Substitutions in a minibinder directed at an Exiguobacterium glutaredoxin family protein

The target was a glutaredoxin family protein from Exiguobacterium.

Target sequence: MKITVYTSENCTFCKLQKEFMLEKGLNYTNVNIYESKEKFDAFKSEDGIGTPLTIVEKDNGEKVKIHGFNLLEIEKQLQLSDNN

Starting binder sequence: SIDELKDLLDKVMGKPTEKSLKKKYDEIEKLAEEFEEEIEKTDDDDDKKIYYFFFTNLLGVLELIKKN

Backbone model:
């Protein structure tokens, strides 16, 4: 399972999500959308509205997009994969 | 407007810690309700997505406070 979180600087909800995920011991790739044109284009190609945007790519090829700090959906997608 | 609610959001959230957010639970809940109300009033689909995005974020914060 691969987890990518699109973030930006001065993003309050991104900070909260990063802290939550680190507290839970979850590994993820952080992509700052303003570091390069390539990273911003990737964010928009995922239909990014704002940050954070979480992409979960499961081993079976399933892809889930979580817009914003949707804590319940984050827990559902990440805990179900980790627990069983 | 979106800009007015974003400015209020920035003031309420500040530089958040779990401690500071817990103190502001009622304010955050009220702000989430204001974003929810704007979703219903707004005719532009793109604006609805933006309001819903912030509403979802604020609900996540409220859930974080409840769990901690």
């Amino acid at each position: 399972m691969k987890i990518t979180v699109y973030t930006s600087e001065n993003c309050t909800f991104c900070k909260l999500q990063k802290e939550f995920m680190l507290e839970k011991g979850l590994n993820y790739t952080n992509v700052n959308i303003y570091e390069s044109k390539e990273k911003f284009d990737a964010f928009k190609s995922e239909d990014g509205i704002g940050t954070p945007l979480t992409i979960v790519e499961k081993d079976n090829g399933e892809k889930v997009k979580i817009h914003g700090f949707n804590l319940l959906e984050i827990e559902k997608q990440l805990q179900l994969s980790d627990n069983n | 407007s979106i800009d007015e609610l974003k400015d209020l959001l920035d003031k309420v959230m500040g530089k958040p810690t779990e401690k500071s957010l817990k103190k502001k639970y009622d304010e955050i809940e009220k702000l989430a309700e204001e974003f929810e109300e704007e979703i219903e009033k707004t005719d532009d689909d793109d604006d609805k997505k933006i309001y819903y995005f912030f509403f979802t974020n604020l609900l996540g914060v409220l859930e974080l406070i409840k769990k901690n």

All structures and outcomes were computed predictions, with no laboratory measurement behind them.

1. With K49P, E63L and K67Y, the predicted interaction was severely undermined, and the starting design remained the parent. In its third helix, Lys49 had rested on target Ile49, Glu63 on Leu71 and Leu72, and Lys67 had formed a salt bridge with Glu75. The variant could not be placed reliably, perhaps because proline disturbed the helix or tyrosine removed the charge pairing.

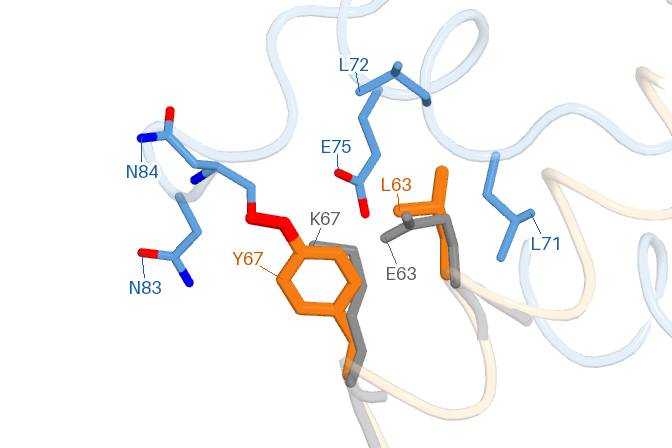
K67Y and E63L near target Leu71, Leu72 and Glu75, with old side chains gray, new ones orange and target residues blue. Throughout, dashed lines are the polar contacts of just the one model drawn; the description keeps to bonds found in a majority of the models.

2. The I2L, L64Y, K67R variant was predicted to engage the target more strongly than the parent did, and replaced it. Binder Tyr64 kept leucine's contacts with target Phe69 and Leu71 and also reached Phe20, suggesting that a ring suited this aromatic patch. Arg67 preserved the salt bridge to target Glu75, while position 2 stayed outside the interface. The backbone of binder Pro16 also gained a hydrogen bond to target Lys15. No single substitution could be credited.

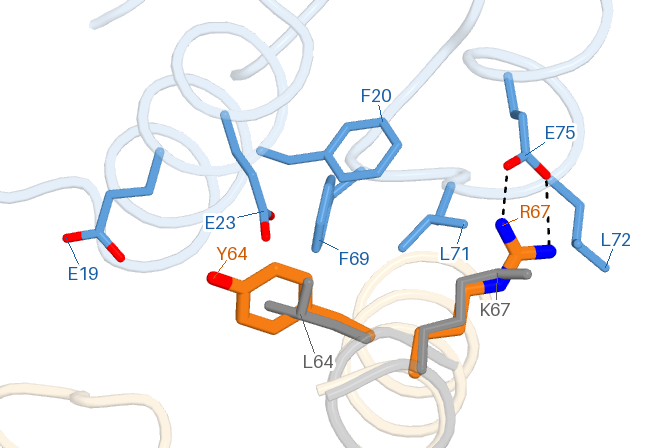
L64Y and K67R with target Phe20, Phe69, Leu71 and Glu75.

3. Taken together, M13N, F53W and N57F were a large loss for predicted binding and were discarded. Binder Met13 had touched target Thr12, Phe53 had covered Ile49 to Thr51 and Gly68, and Asn57 had hydrogen-bonded to the Phe69 backbone. No dependable complex emerged. A phenylalanine side chain could not supply that bond, and tryptophan may have been too bulky for the glycine-containing loops.

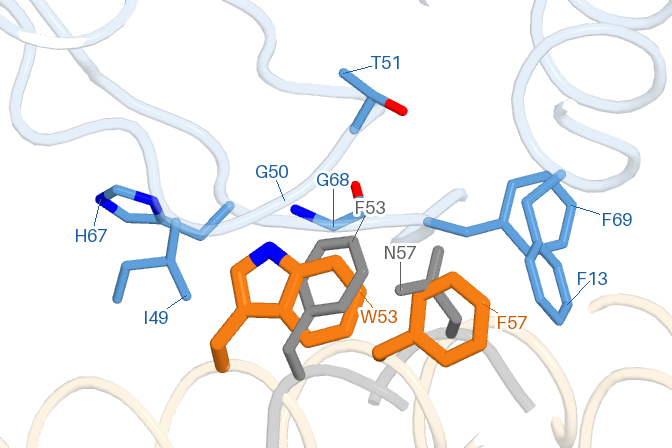
F53W and N57F with target Phe13, Ile49, Gly68 and Phe69.

4. Against the parent, K6L, E33I, V61A and N68Q won on predicted binding and were carried forward. In the third helix, Ala61 kept valine's contact with target Phe13 but gave up Leu16. Binder Met13 now reached Phe13 as well, and Tyr64 met target Glu23, so the smaller residue may have let its neighbours settle. Binder positions 6 and 33 made no stable contact and 68 only grazed Glu23, although any of them could have contributed.

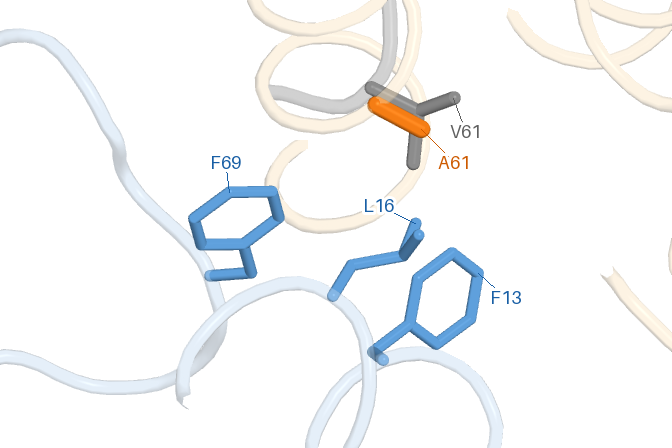
V61A with target Phe13, Leu16 and Phe69.

5. Versus the parent, the L9G, M13F, F53Q, R67Y variant was predicted to bind far worse and was dropped. Binder Leu9 and Met13 had lain against target Phe13, Phe53 against the Ile49 loop, and Arg67 had paired with Glu75. The new arrangement was uncertain, but lost hydrophobic surface, lost charge and a flexible glycine in the first helix were all plausible causes.

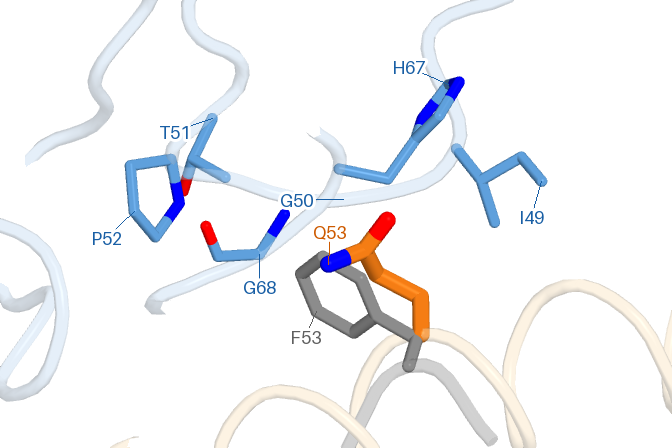
F53Q with target Ile49 to Pro52, His67 and Gly68.

6. Owing to S1G and K23A, the modelled interaction was reinforced, and this variant became the parent. Neither the binder's first residue nor loop position 23 made a lasting target contact before or after, so the contacts did not explain the gain.

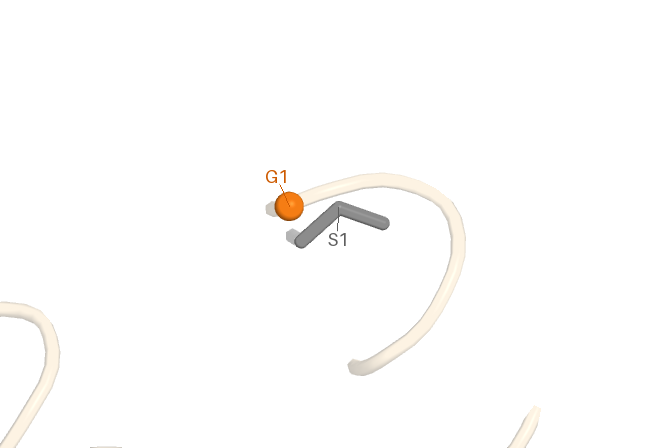
S1G, with no target residue close enough to be drawn.

7. The P16E, E18D, L21A variant was predicted to engage the target less strongly than the parent did and was set aside. In the binder loop, Pro16 had sat against target Thr12 and Lys15, hydrogen-bonding to the latter through its backbone, Glu18 had brushed Lys15, and Leu21 had met Leu16. None of the replacements held a contact, possibly because the loop needed proline's rigidity or leucine's reach.

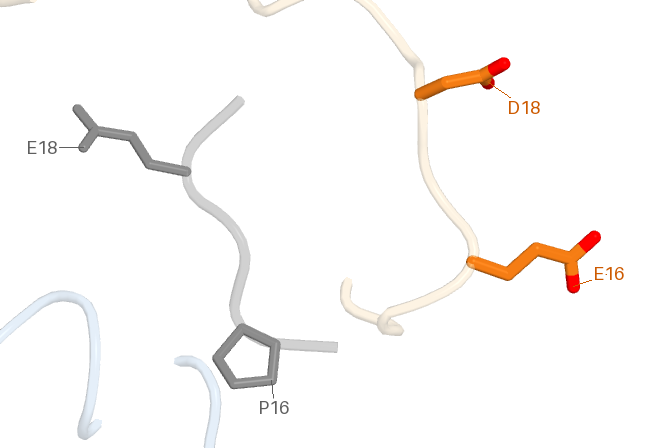
P16E and E18D, with the old binder laid onto the new pose and no target residue near enough to draw.

8. The combination of T56E, Y64H and Q68H amounted to a large loss for computed binding and was rejected. Binder Tyr64 had spanned target Leu16, Phe20, Glu23, Phe69 and Leu71, with a hydrogen bond to Glu23, whereas His64 retained only Leu16 and Phe69. New hydrogen bonds from Glu56 to target Asn70 and from His68 to Glu23 apparently did not compensate for the smaller, more polar ring.

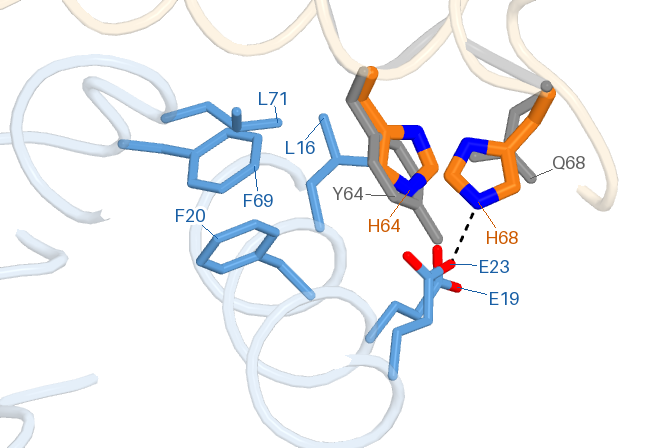
Y64H and Q68H with target Leu16, Phe20, Glu23 and Phe69.

9. Against the parent, T17N, E18R, F54Y and N57F lost heavily on predicted binding and were not kept. Binder Thr17 and Glu18 had only skimmed target Lys15, while Phe54 and Asn57 had leaned on Phe13. The complex could not be modelled with confidence. As in variant 3, N57F removed the amide that bonded to the target's Phe69 backbone, which cast suspicion on it without isolating it.

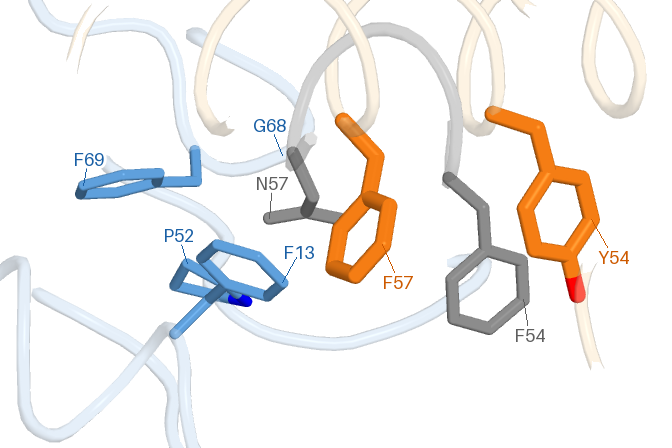
N57F and F54Y with target Phe13, Pro52, Gly68 and Phe69.

10. Relative to the parent, the L9Y, E18K, T56V, A61V variant bound worse in the prediction and was discarded. Binder Tyr9 still met target Phe13, Lys18 gained salt bridges to Glu19 and Glu23, and Val61 regained Leu16. However, Val56 only grazed target Asn70, where threonine had rested, and binder Met13 left Phe13. Larger residues at 9 and 61 may have crowded that ring.

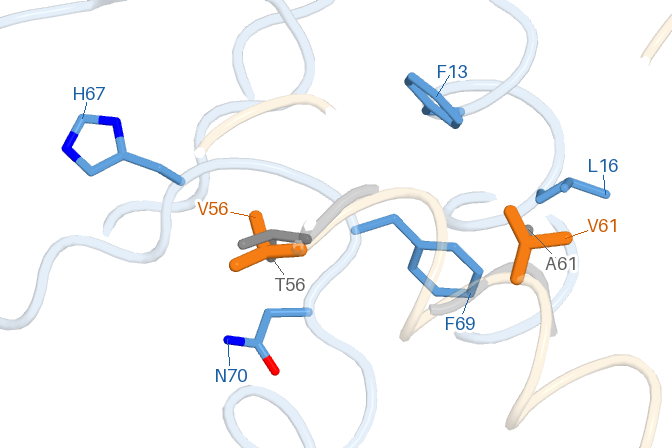
A61V and T56V with target Phe13, Leu16 and Asn70.

11. With T17V and S20D, the predicted interaction was weakened, so the parent stood. In the binder loop, Val17 lost threonine's faint contact with target Lys15, and position 20 had no consistent partner in either form. These small differences explained little, though the loop's preferred shape may have changed.

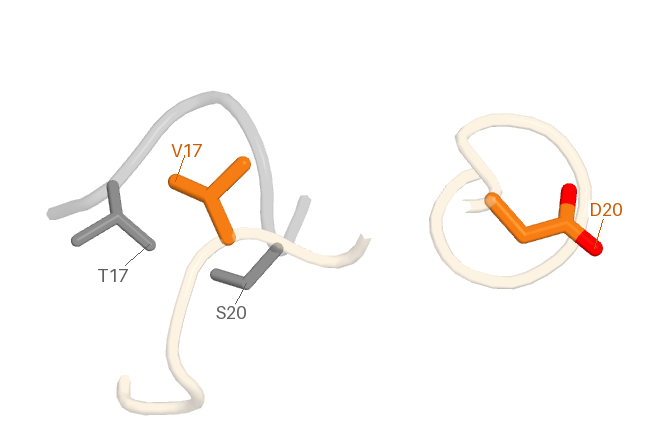
T17V and S20D, with the old binder laid onto the new pose and no target residue within drawing range.

12. The K19G, D45E, L59V, E63I variant was predicted to engage the target more strongly than the parent did, and succeeded it. In the third helix, Ile63 lay against target Leu71 and Leu72 as glutamate had, and its nonpolar side chain plausibly suited them better. Binder Arg67 also gained a salt bridge to target Asp82. The other substitutions made no stable target contact, but their effects could not be separated.

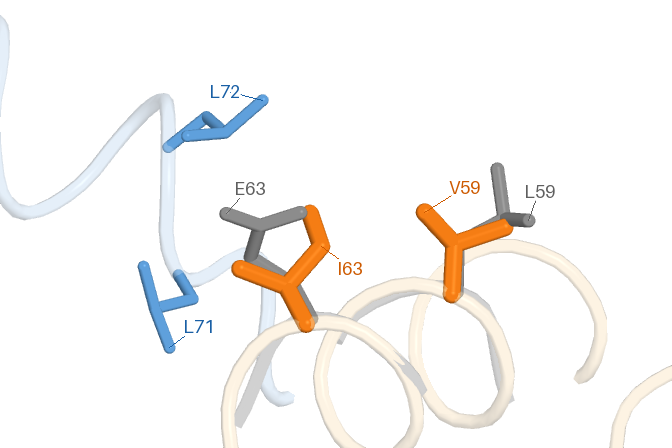
E63I and L59V with target Leu71 and Leu72.

13. Together, T17V, E18S and E40K represented a loss for modelled binding and were dropped. The backbone of binder Glu18 had hydrogen-bonded to target Lys15, whereas Ser18 merely brushed Glu19, and Val17 scarcely reached Lys15. Position 40 stayed off the interface. Although binder Met13 gained a backbone hydrogen bond to target Thr12, Pro16 left Asn10 and Cys11, suggesting a less well seated loop.

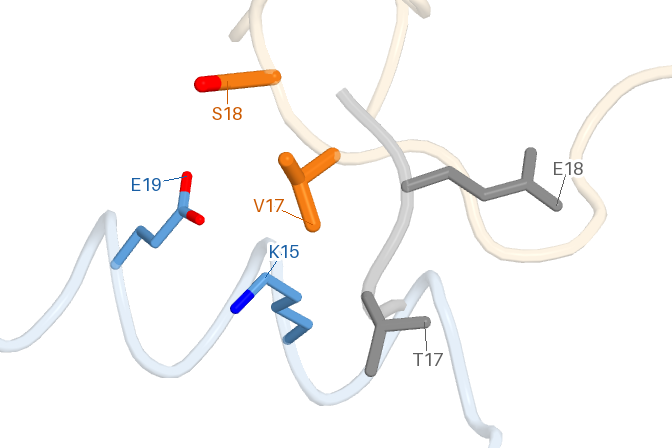
E18S and T17V with target Lys15 and Glu19, the old binder laid onto the new pose.

14. Against the parent, D44N, D46E and F54Q lost by a wide margin on predicted binding and were rejected. Binder positions 44 and 46 had no steady partners, and residue 54 only grazed target Phe13 in either form. Yet binder Pro16 lost target Asn10, Cys11 and its hydrogen bond to Lys15. Phe54 may have supported the binder's fold, since its direct contact hardly accounted for the loss.

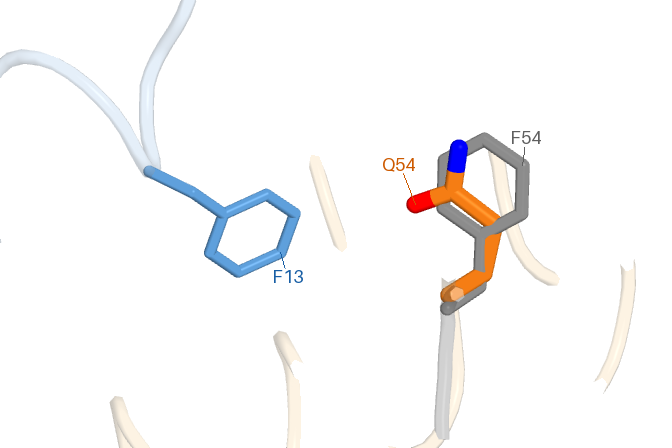
F54Q with target Phe13.

15. Versus the parent, the K15R, P16N, K49R, R67N variant was expected to bind worse and was not retained. Asn16 held none of proline's contacts with target Asn10 to Thr12 and Lys15, and binder Gly14 and Glu18 lost their backbone hydrogen bonds to the target. Asn67 forfeited the salt bridges to target Glu75 and Asp82, while position 49 remained marginal. New hydrogen bonds from binder Arg15 to Asn10 and from Met13 to Thr12 seemed insufficient compensation.

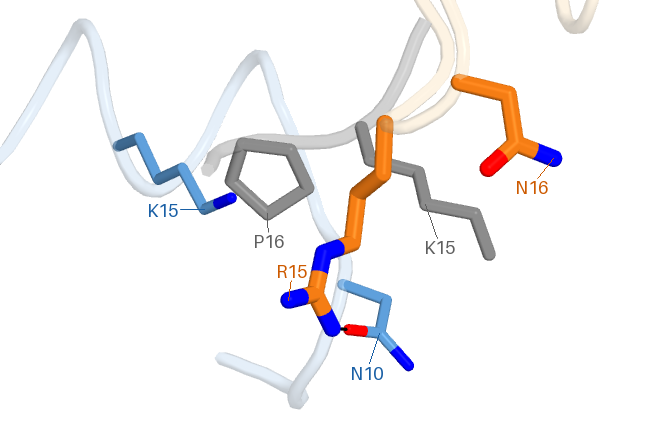
P16N and K15R with target Asn10 and Lys15, the old binder laid onto the new pose.

16. Owing to F54L, A61V, R67K and Q68L, the computed interaction was greatly undermined, and the parent was kept. Binder Lys67 touched target Leu71 and paired with Glu75 but not Asp82, Leu68 lost a slight contact with Glu23, and Leu54 still only skimmed Phe13. Val61 met target Phe13, Leu16 and Phe69 more fully than alanine had, yet binder Met13 left Phe13, and Pro16 left Asn10 and Cys11. As in variant 10, valine may have displaced neighbouring contacts.

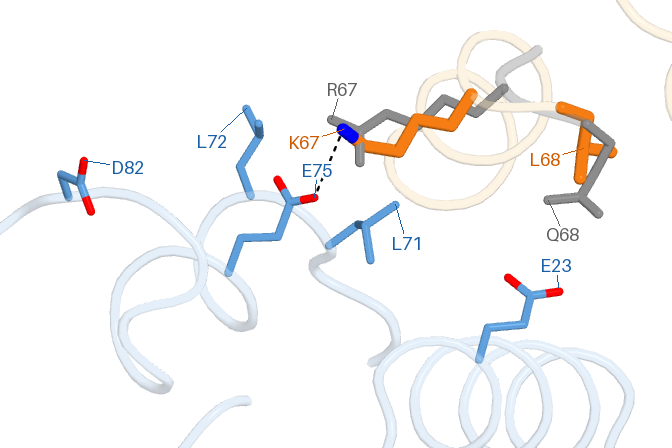
R67K and Q68L with target Glu23, Leu71, Glu75 and Asp82.

17. The L9M, F53L, N57S, A61D variant was predicted to engage the target far less strongly than the parent did and was discarded. Binder Leu9, Asn57 and Ala61 had flanked target Phe13, while Phe53 had spanned Ile49 to Thr51, His67 and Gly68. No trustworthy placement was found. Aspartate may have buried a charge among hydrophobic residues, serine may have fallen short of the target's Phe69 backbone, and leucine lacked phenylalanine's flat face.

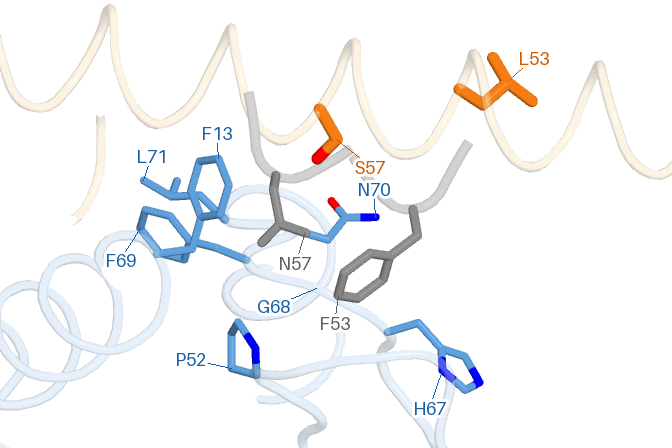
F53L and N57S with target Phe13, His67, Gly68 and Phe69, the variant laid onto the parent's pose.

The best design overall was variant 12, which accumulated the substitutions of variants 2, 4, 6 and 12. It was predicted to bind far better than the starting design, with a confidently modelled interface.

Final binder sequence: GLDELLDLLDKVMGKPTEGSLKAKYDEIEKLAIEFEEEIEKTDDEDDKKIYYFFFTNLVGALIYIKRQ

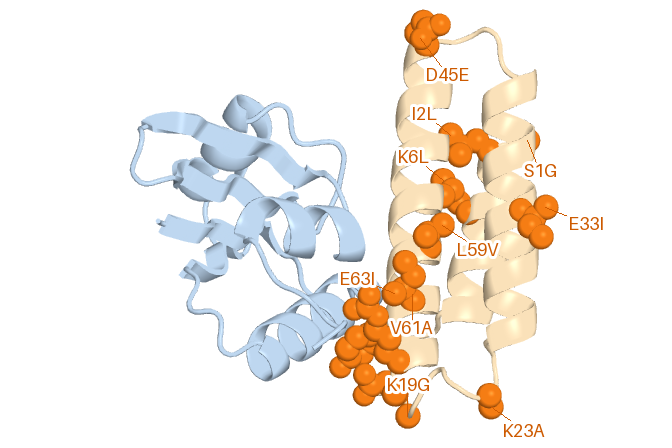
The final complex, with the target pale blue, the binder pale orange and side chains differing from the start as orange spheres.

The predictions favoured a third helix that matched the target's exposed hydrophobic surface, although grouped substitutions left each individual preference an inference. The favoured binder had phenylalanine at 53 against the target's Ile49 loop, asparagine at 57 for the Phe69 backbone, and a small residue at 61 beside Phe13. It also carried a nonpolar side chain at 63 for target Leu71 and Leu72, tyrosine at 64 for the patch around Phe20, and arginine at 67 for Glu75 and Asp82. Hydrophobic binder residues Leu9, Met13 and Leu58 surrounded target Phe13, with Phe54 nearby, while the loop bearing Pro16, Glu18 and Leu21 held the target between Asn10 and Leu16.

The predictions disfavoured variants that replaced binder Pro16, Thr17, Glu18, Phe53, Phe54 or Asn57, added bulk or charge at 61, shrank the ring at 64, or removed the positive charge at 67. Extra hydrogen bonds and salt bridges at the margins did not rescue variants that gave up established packing.